The target is a core-binding (CB) domain-containing protein from Rhizobiaceae, possibly a single domain of the full protein. Its site is a helical surface where exposed hydrophobic side chains lie among charged ones, and the binder is a nanobody of 124 residues.

Target sequence: MTLGELADRYRLELQDESVGVRKSWEEMFRYTFRHYSAETELNSFDLDALSDRMLSADMNPRIVEGYTKRWLDLLEWARST

Starting nanobody: QVQLVESGGGLVQAGGSLRLSCAASGFTSSYLTMGWYRQAPGKQRELVAAILRGVPAKYGDSVKGRFTISRGNAKNTVYLQMNSLSVEDTAVYYCARGLSILVIPTDAEEYDYWGQGTQVTVSS

Computed backbone of the complex, before any changes:
């Protein structure tokens, strides 16, 4: 499974969420796919490396926390389904 | 569906040592804060130690120099080495996990997941 396939699957899970919730997830995906190919295999994805990149870019720590948390939740969802 | 499981508690004589372990299920990150809280009967839960990548570990004042928190190689395990134990260290010890970047929180409300606790009893 690739990161792009996982994101597409989770967008289906988000259909009943508010516009704000869906937008916040799309912002995280947009940032991630700016730096990682959507063809990246899930088993080779390094979330700590993504978080390292965000901190090295001096991103707002609240945004870094939000993106890191959303990825952790998504990865756990993928394991359970 | 993150679960935290503590182990290593028990009965120990004053002056002795114990090592607690906490295993987290699910995915984890070095950017999650993990820590130990304890609660003695009739007292509020208090921070013992917490660890977060990129900042010095934080310790409660009463345990500094005696206790050491560390993270295992797999990032989903934390340890609490407790040396020079005294009766005042008798408590239920809880593992906790929260999300924080660059700052270790001290307020229990900042921690999202908690274990069921492990009893530590120090006899004189």
């Amino acid at each position: 499974m690739t990161l792009g396939e996982l994101a597409d699957r989770y967008r289906l899970e988000l259909q009943d969420e508010s516009v704000g919730v869906r937008k916040s997830w799309e912002e995280m995906f947009r940032y991630t796919f700016r730096h990682y190919s959507a063809e990246t295999e899930l088993n080779s994805f390094d979330l700590d490396a993504l978080s390292d990149r965000m901190l090295s870019a001096d991103m707002n720590p609240r945004i870094v926390e939000g993106y890191t948390k959303r990825w952790l939740d998504l990865l756990e969802w993928a394991r359970s389904t | 569906q993150v679960q935290l499981v503590e182990s290593g508690g028990g009965l120990v004589q004053a002056g002795g040592s114990l090592r607690l372990s906490c295993a987290a299920s699910g995915f984890t990150s070095s950017y999650l804060t993990m820590g130990w809280y304890r609660q003695a009967p009739g007292k509020q839960r208090e921070l013992v130690a917490a660890i977060l990548r990129g900042v010095p570990a934080k310790y409660g004042d009463s345990v500094k120099g005696r206790f050491t928190i560390s993270r295992g190689n797999a990032k989903n395990t934390v340890y609490l080495q407790m040396n020079s134990l005294s009766v005042e260290d008798t408590a239920v010890y809880y593992c906790a996990r929260g999300l924080s970047i660059l700052v270790i929180p001290t307020d229990a409300e900042e921690y999202d997941y908690w274990g069921q606790g492990t009893q530590v009893t120090v006899s004189s």

The site's hydrophobic residues are L55, P61, V64, L72 and L75. Around them lie acidic D48, D52, E65, D73 and E76, basic R62, K69 and R79, and polar S51 and T68. The nanobody engages mainly through its CDR1 and CDR3 loops, and its residues are numbered sequentially, not by an antibody scheme.

All structures and outcomes described here are computed predictions, and none has been measured. Each design makes replacements in the parent sequence, the best nanobody so far, and only an improvement is carried forward.

## Design 1: F27M/S30R

Both replacements are in CDR1, where F27 rests against target L75 and R79, and S30 hydrogen-bonds to target D48 through both backbone and side chain. On the matter of F27M/S30R, predicted binding suffers greatly. The model finds no reliable placement for the nanobody, so there are no new contacts to show which replacement is responsible.

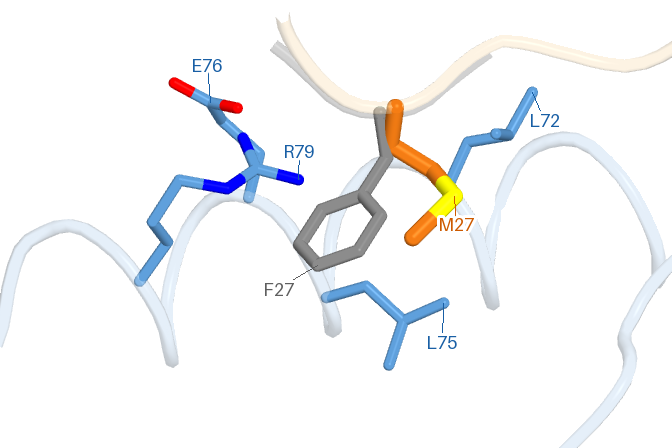
F27M near target L72, L75, E76 and R79, with the old side chain gray, the new one orange and target residues blue. The close-ups each come from a single predicted structure, whose polar contacts are dashed; the text goes by what most predictions agree on, which may be fewer bonds.

## Design 2: F27V/Y31F

Valine replaces the F27 ring beside target L75 and R79. Nearby in CDR1, Y31 lies against target S51, D52 and L55 and hydrogen-bonds to D52; phenylalanine removes its hydroxyl. With F27V/Y31F in place, the binder appears to roughly match the parent sequence in predicted affinity, and neither replacement is kept.

V27 touches target L72, L75 and E76, with a backbone hydrogen bond to E76. F31 loses the hydrogen bond but keeps its neighbors and adds target D48. Gains and losses may cancel.

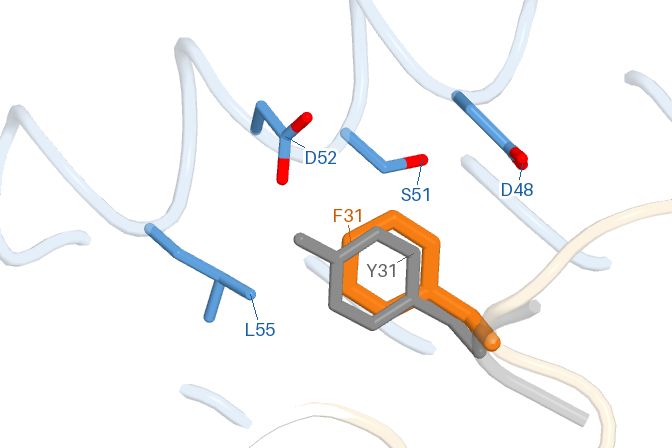
Y31F beside target D48, S51, D52 and L55.

## Design 3: S29W/S30Y

Two CDR1 serines become large aromatics. Both hydrogen-bond to target D48, and S29 also contacts target L72. Note: S29W/S30Y is expected to weaken the complex severely. No dependable pose emerges. Two bulky rings plausibly crowd the loop's close approach to target D48, though their effects cannot be separated.

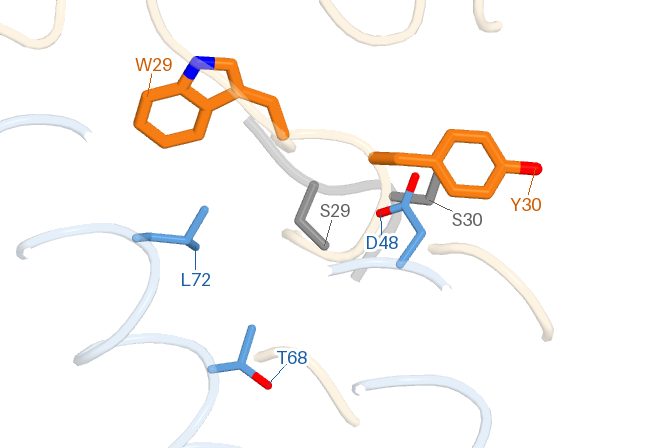
S29W/S30Y with target D48, T68 and L72.

## Design 4: R53L/I101R

R53 in CDR2 forms a salt bridge with target D52, while I101 in CDR3 sits among target L55, P61, V64 and E65. With R53L/I101R, computed binding suffers badly. The model cannot settle on a bound arrangement. The pair removes a salt bridge and brings charge to a largely hydrophobic patch, and either could contribute.

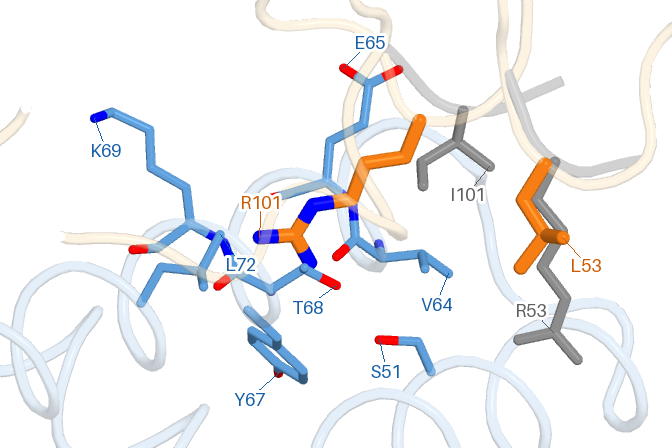
R53L/I101R laid onto the earlier design's pose, with target residues including V64, E65, T68 and K69.

## Design 5: F27P

Proline takes the place of the CDR1 phenylalanine that leans on target L75 and R79. With F27P in place, the binder is predicted to outbind the parent sequence by a wide margin, and this design becomes the new parent.

P27 contacts target L75 and E76, a modest shift that hardly explains so large a gain. Proline restricts backbone rotation, so it may hold CDR1 in a shape suited to the site.

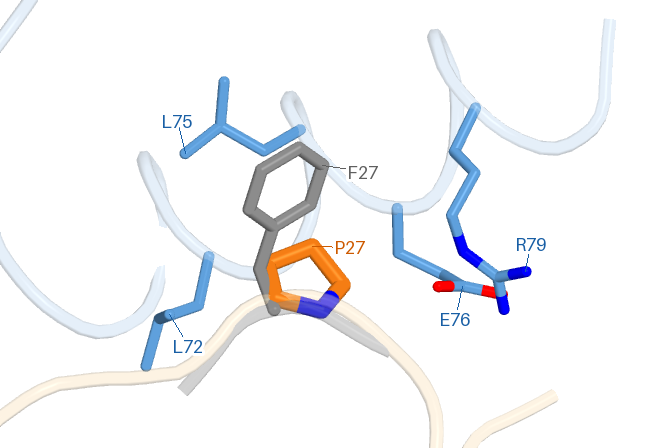
F27P beside target L72, L75, E76 and R79.

## Design 6: R97W

R97, at the base of CDR3, has no consistent contact with the target. Note: R97W is expected to weaken the complex, so the parent sequence stands. W97 finds no steady partner either, and binder I101 loses contact with target P61. The effect may be indirect, with the large ring shifting the loop.

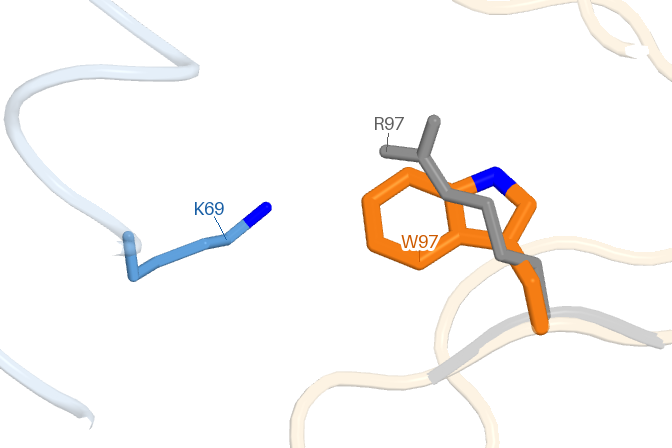
R97W with target K69.

## Design 7: S30K

Lysine replaces the CDR1 serine whose backbone and side chain both bond to target D48. On the matter of S30K, modelled binding is essentially unaffected, and the parent sequence stays.

K30 keeps the backbone bond, lies along target D48 and forms a salt bridge with target D52. However, binder R53 loses its own bridge to D52, and binder I101 leaves target P61. The new bridge seems to substitute for an existing one.

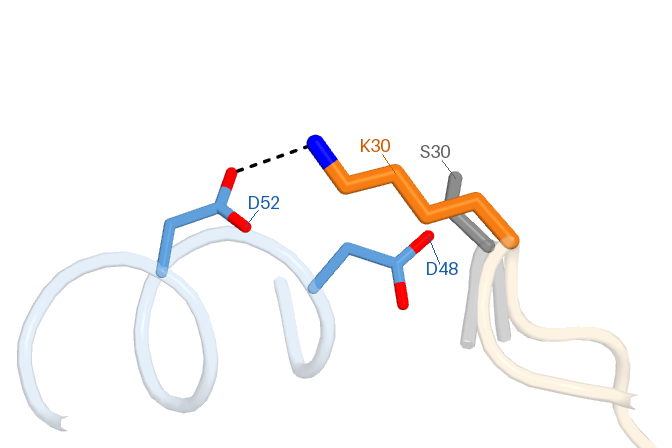
S30K with target D48 and D52.

## Design 8: P27M/L99Y

P27 in CDR1 touches target L75 and E76, and L99 in CDR3 lies across target E65, T68 and K69. With P27M/L99Y in place, the binder is predicted to fall far short of the parent sequence.

M27 adds target R79 and a backbone hydrogen bond to E76. Y99 contacts target K69 and L72 and hydrogen-bonds to D73. Meanwhile, binder I101 loses target P61 and a backbone bond it has to target E65 in the parent. A looser CDR1, a displaced CDR3 or both may outweigh the new bonds.

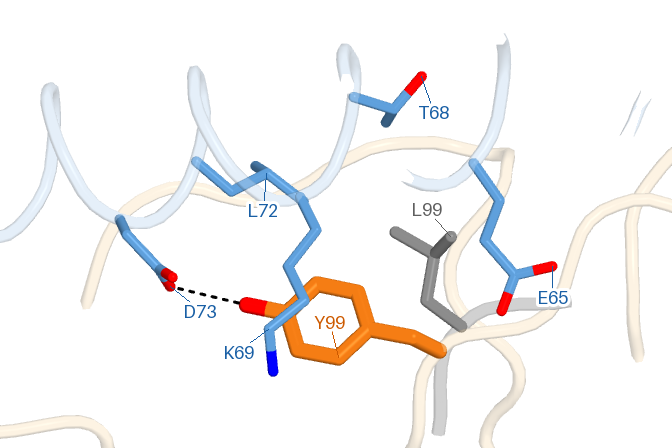
L99Y among target E65, T68, K69, L72 and D73.

## Design 9: Y31A

In the parent's CDR1, Y31 covers target S51 and L55 and hydrogen-bonds to D52. Alanine trims it to a methyl group. Note: Y31A is expected to weaken the complex greatly. No trustworthy pose remains. Since phenylalanine is tolerated here alongside F27V, the ring probably matters more than the hydroxyl.

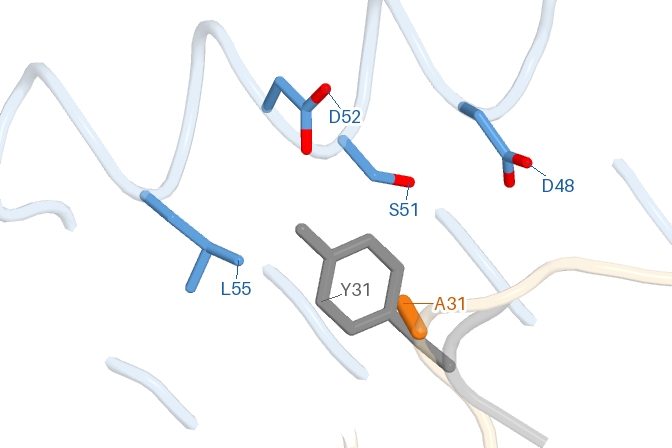
Y31A with target D48, S51, D52 and L55.

## Design 10: S30Y/I101W

Aromatics replace S30, the CDR1 partner of target D48, and I101 in CDR3, which nestles among target L55, P61, V64 and E65. For S30Y/I101W, predicted binding suffers heavily.

Y30 only grazes target D48, without the hydrogen bonds. W101 reaches target T68 but gives up P61 and the backbone bond to E65, while binder L99 loses target E65 and T68. The added bulk may keep both loops from seating closely, but neither replacement can be blamed alone.

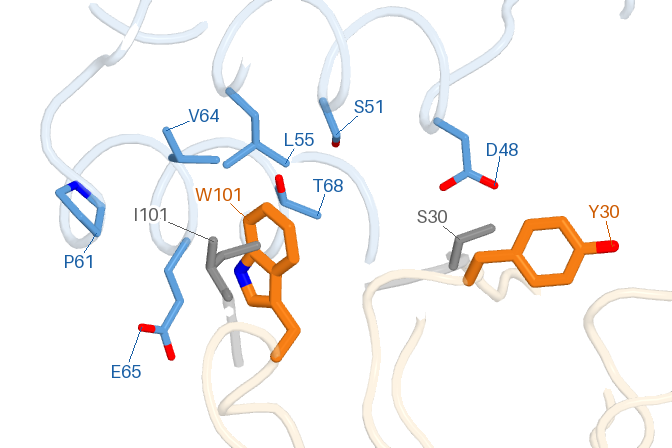
S30Y/I101W with target residues including D48, L55, V64, E65 and T68.

## Design 11: S30K/L102Y

Lysine again replaces S30 at target D48, now joined by tyrosine at CDR3 position 102, where leucine just brushes target P61. With S30K/L102Y in place, the binder appears to outbind the parent sequence in the model. Both replacements join F27P in the new parent.

K30 again takes over the salt bridge to target D52 from binder R53. Y102 rests against target P61, and binder Y113 gains a hydrogen bond to target D73. Because S30K alone is neutral on the same parent, the gain likely comes from L102Y, by itself or in cooperation with K30.

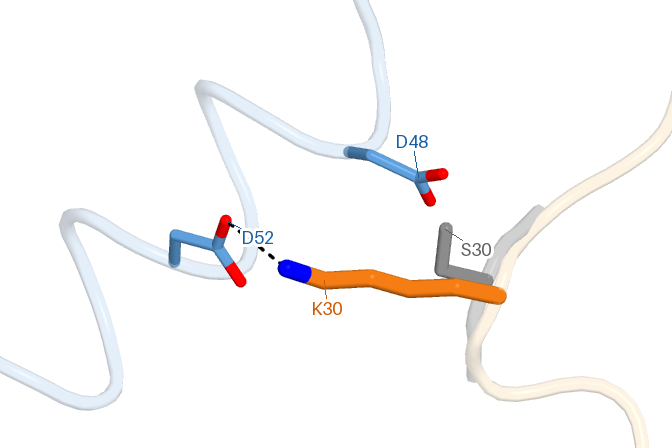
S30K beside target D48 and D52.

## Design 12: R97W/S100G

In CDR3, R97 now skims target L72, and S100 lightly touches target E65. Note: R97W/S100G is expected to leave the strength of the complex about unchanged, so the pair is not adopted.

This time W97 settles against target K69 and L72, while G100 stays marginal. Binder D112 gains target K69, but binder L99 loses target E65, binder I101 loses target V64, and binder Q1 loses a backbone bond to target E76. The trade seems even.

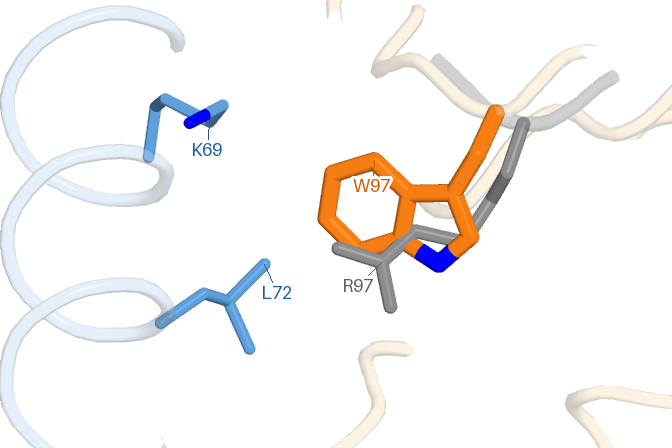
R97W with target K69 and L72.

## Design 13: G26E/P27N

In CDR1, G26 makes only glancing contact with target E76 and R79, and P27 sits against target L75 and E76. On the matter of G26E/P27N, computed binding suffers sharply.

E26 forms a salt bridge with target R79, and N27 hydrogen-bonds to target E76, R79 and the L75 backbone. Binder Q1 and L99 lose target E76 and E65, respectively, but the contacts do not explain so large a drop. Exposed polar bonds compete with water and may not repay losing the loop shape that glycine and proline favor.

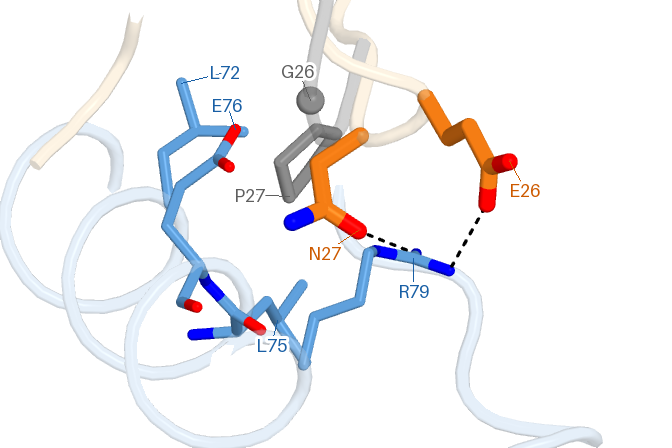
G26E/P27N near target L72, L75, E76 and R79.

## Design 14: T28L/Y113N

T28 in CDR1 is at the edge of target L72, and Y113 in CDR3 hydrogen-bonds to target D73. With T28L/Y113N in place, the binder is predicted to underperform the parent sequence by far. Its placement becomes uncertain. Asparagine may be too short to reach target D73, or leucine may disturb CDR1.

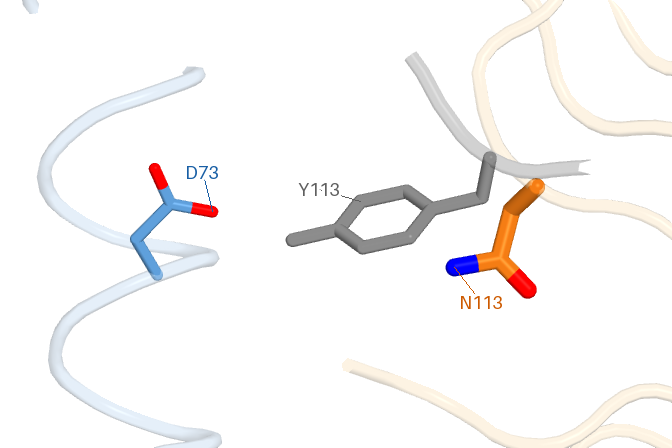
Y113N with target D73.

## Design 15: I101R

I101 in CDR3 contacts target L55, V64 and E65, with a backbone hydrogen bond to E65. Note: I101R is expected to weaken the complex drastically. As in design 4, no credible pose is found, and here arginine alone is enough. Despite the nearby target E65, this patch seems to prefer a compact hydrophobic side chain.

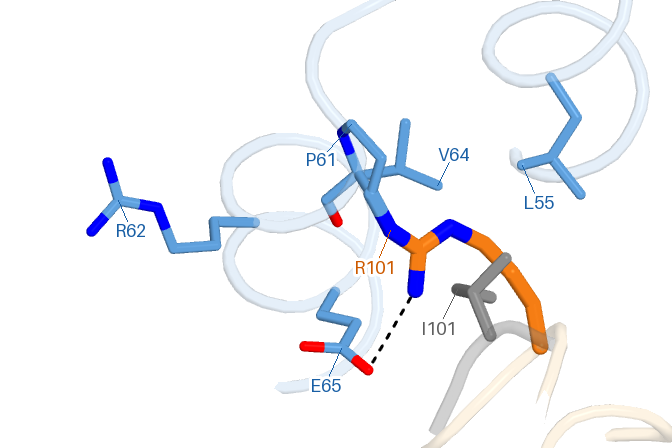
I101R among target L55, P61, R62, V64 and E65.

## Design 16: L32V/R97W

L32 in CDR1 and R97 in CDR3 each make only faint contact with target L72. On the matter of L32V/R97W, predicted binding improves, and both replacements are kept.

V32 stays peripheral, while W97 lies against target K69 and L72. In the binder's framework, V2 gains target L72 and a backbone bond to target D73, and S25 bonds to target E76. Binder Q1 and P27 let go of that glutamate, and binder I101 loses target V64. Since R97W brings no gain in its earlier settings, the smaller valine may help accommodate the ring, although L32V is never tested alone.

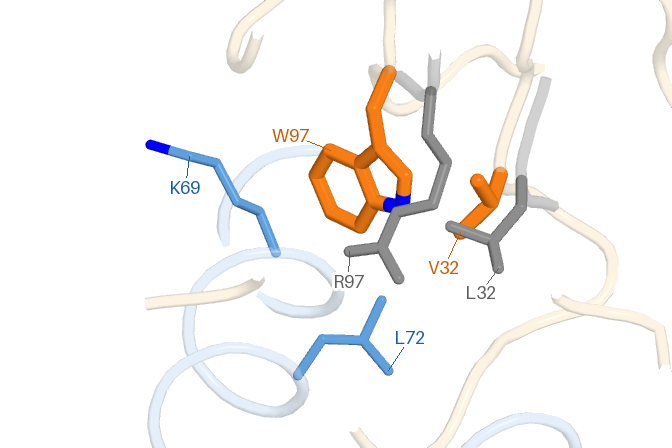
L32V/R97W with target K69 and L72.

## What the predictions favor

Design 16 is the best overall. It carries F27P/S30K/L32V/R97W/L102Y, has a confidently modelled interface, and is predicted to bind far better than the starting nanobody.

Final sequence: QVQLVESGGGLVQAGGSLRLSCAASGPTSKYVTMGWYRQAPGKQRELVAAILRGVPAKYGDSVKGRFTISRGNAKNTVYLQMNSLSVEDTAVYYCAWGLSIYVIPTDAEEYDYWGQGTQVTVSS

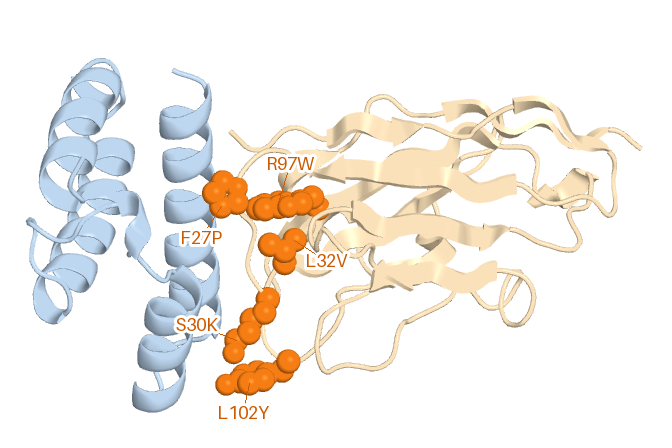
The final complex, with the target pale blue, the binder pale orange and side chains that differ from the start as orange spheres.

In the binder's CDR1, the predictions favor proline at 27 beside target L75, the clearest single gain, and an aromatic ring at 31 over target S51, D52 and L55. Serine at 29 and either serine or lysine at 30 maintain hydrogen bonding to target D48.

In CDR3, they favor medium-sized aliphatic side chains: L99 along target E65, T68, K69 and L72, and I101 at target L55 and P61. Binder Y113 bonds to target D73, and binder E110 pairs with target R62. Tyrosine at 102 is favored alongside K30, though its contact with target P61 is not prominent in the final complex. Tryptophan at 97 yields a gain only in the design that also has V32.

The predictions disfavor arginine at binder position 101, alanine at 31, and the tested pairs that remove P27 or Y113 or put large aromatics at 29, 30, 99 or 101. On this target, extra polar bonds seem to be worth less than keeping both loops closely seated.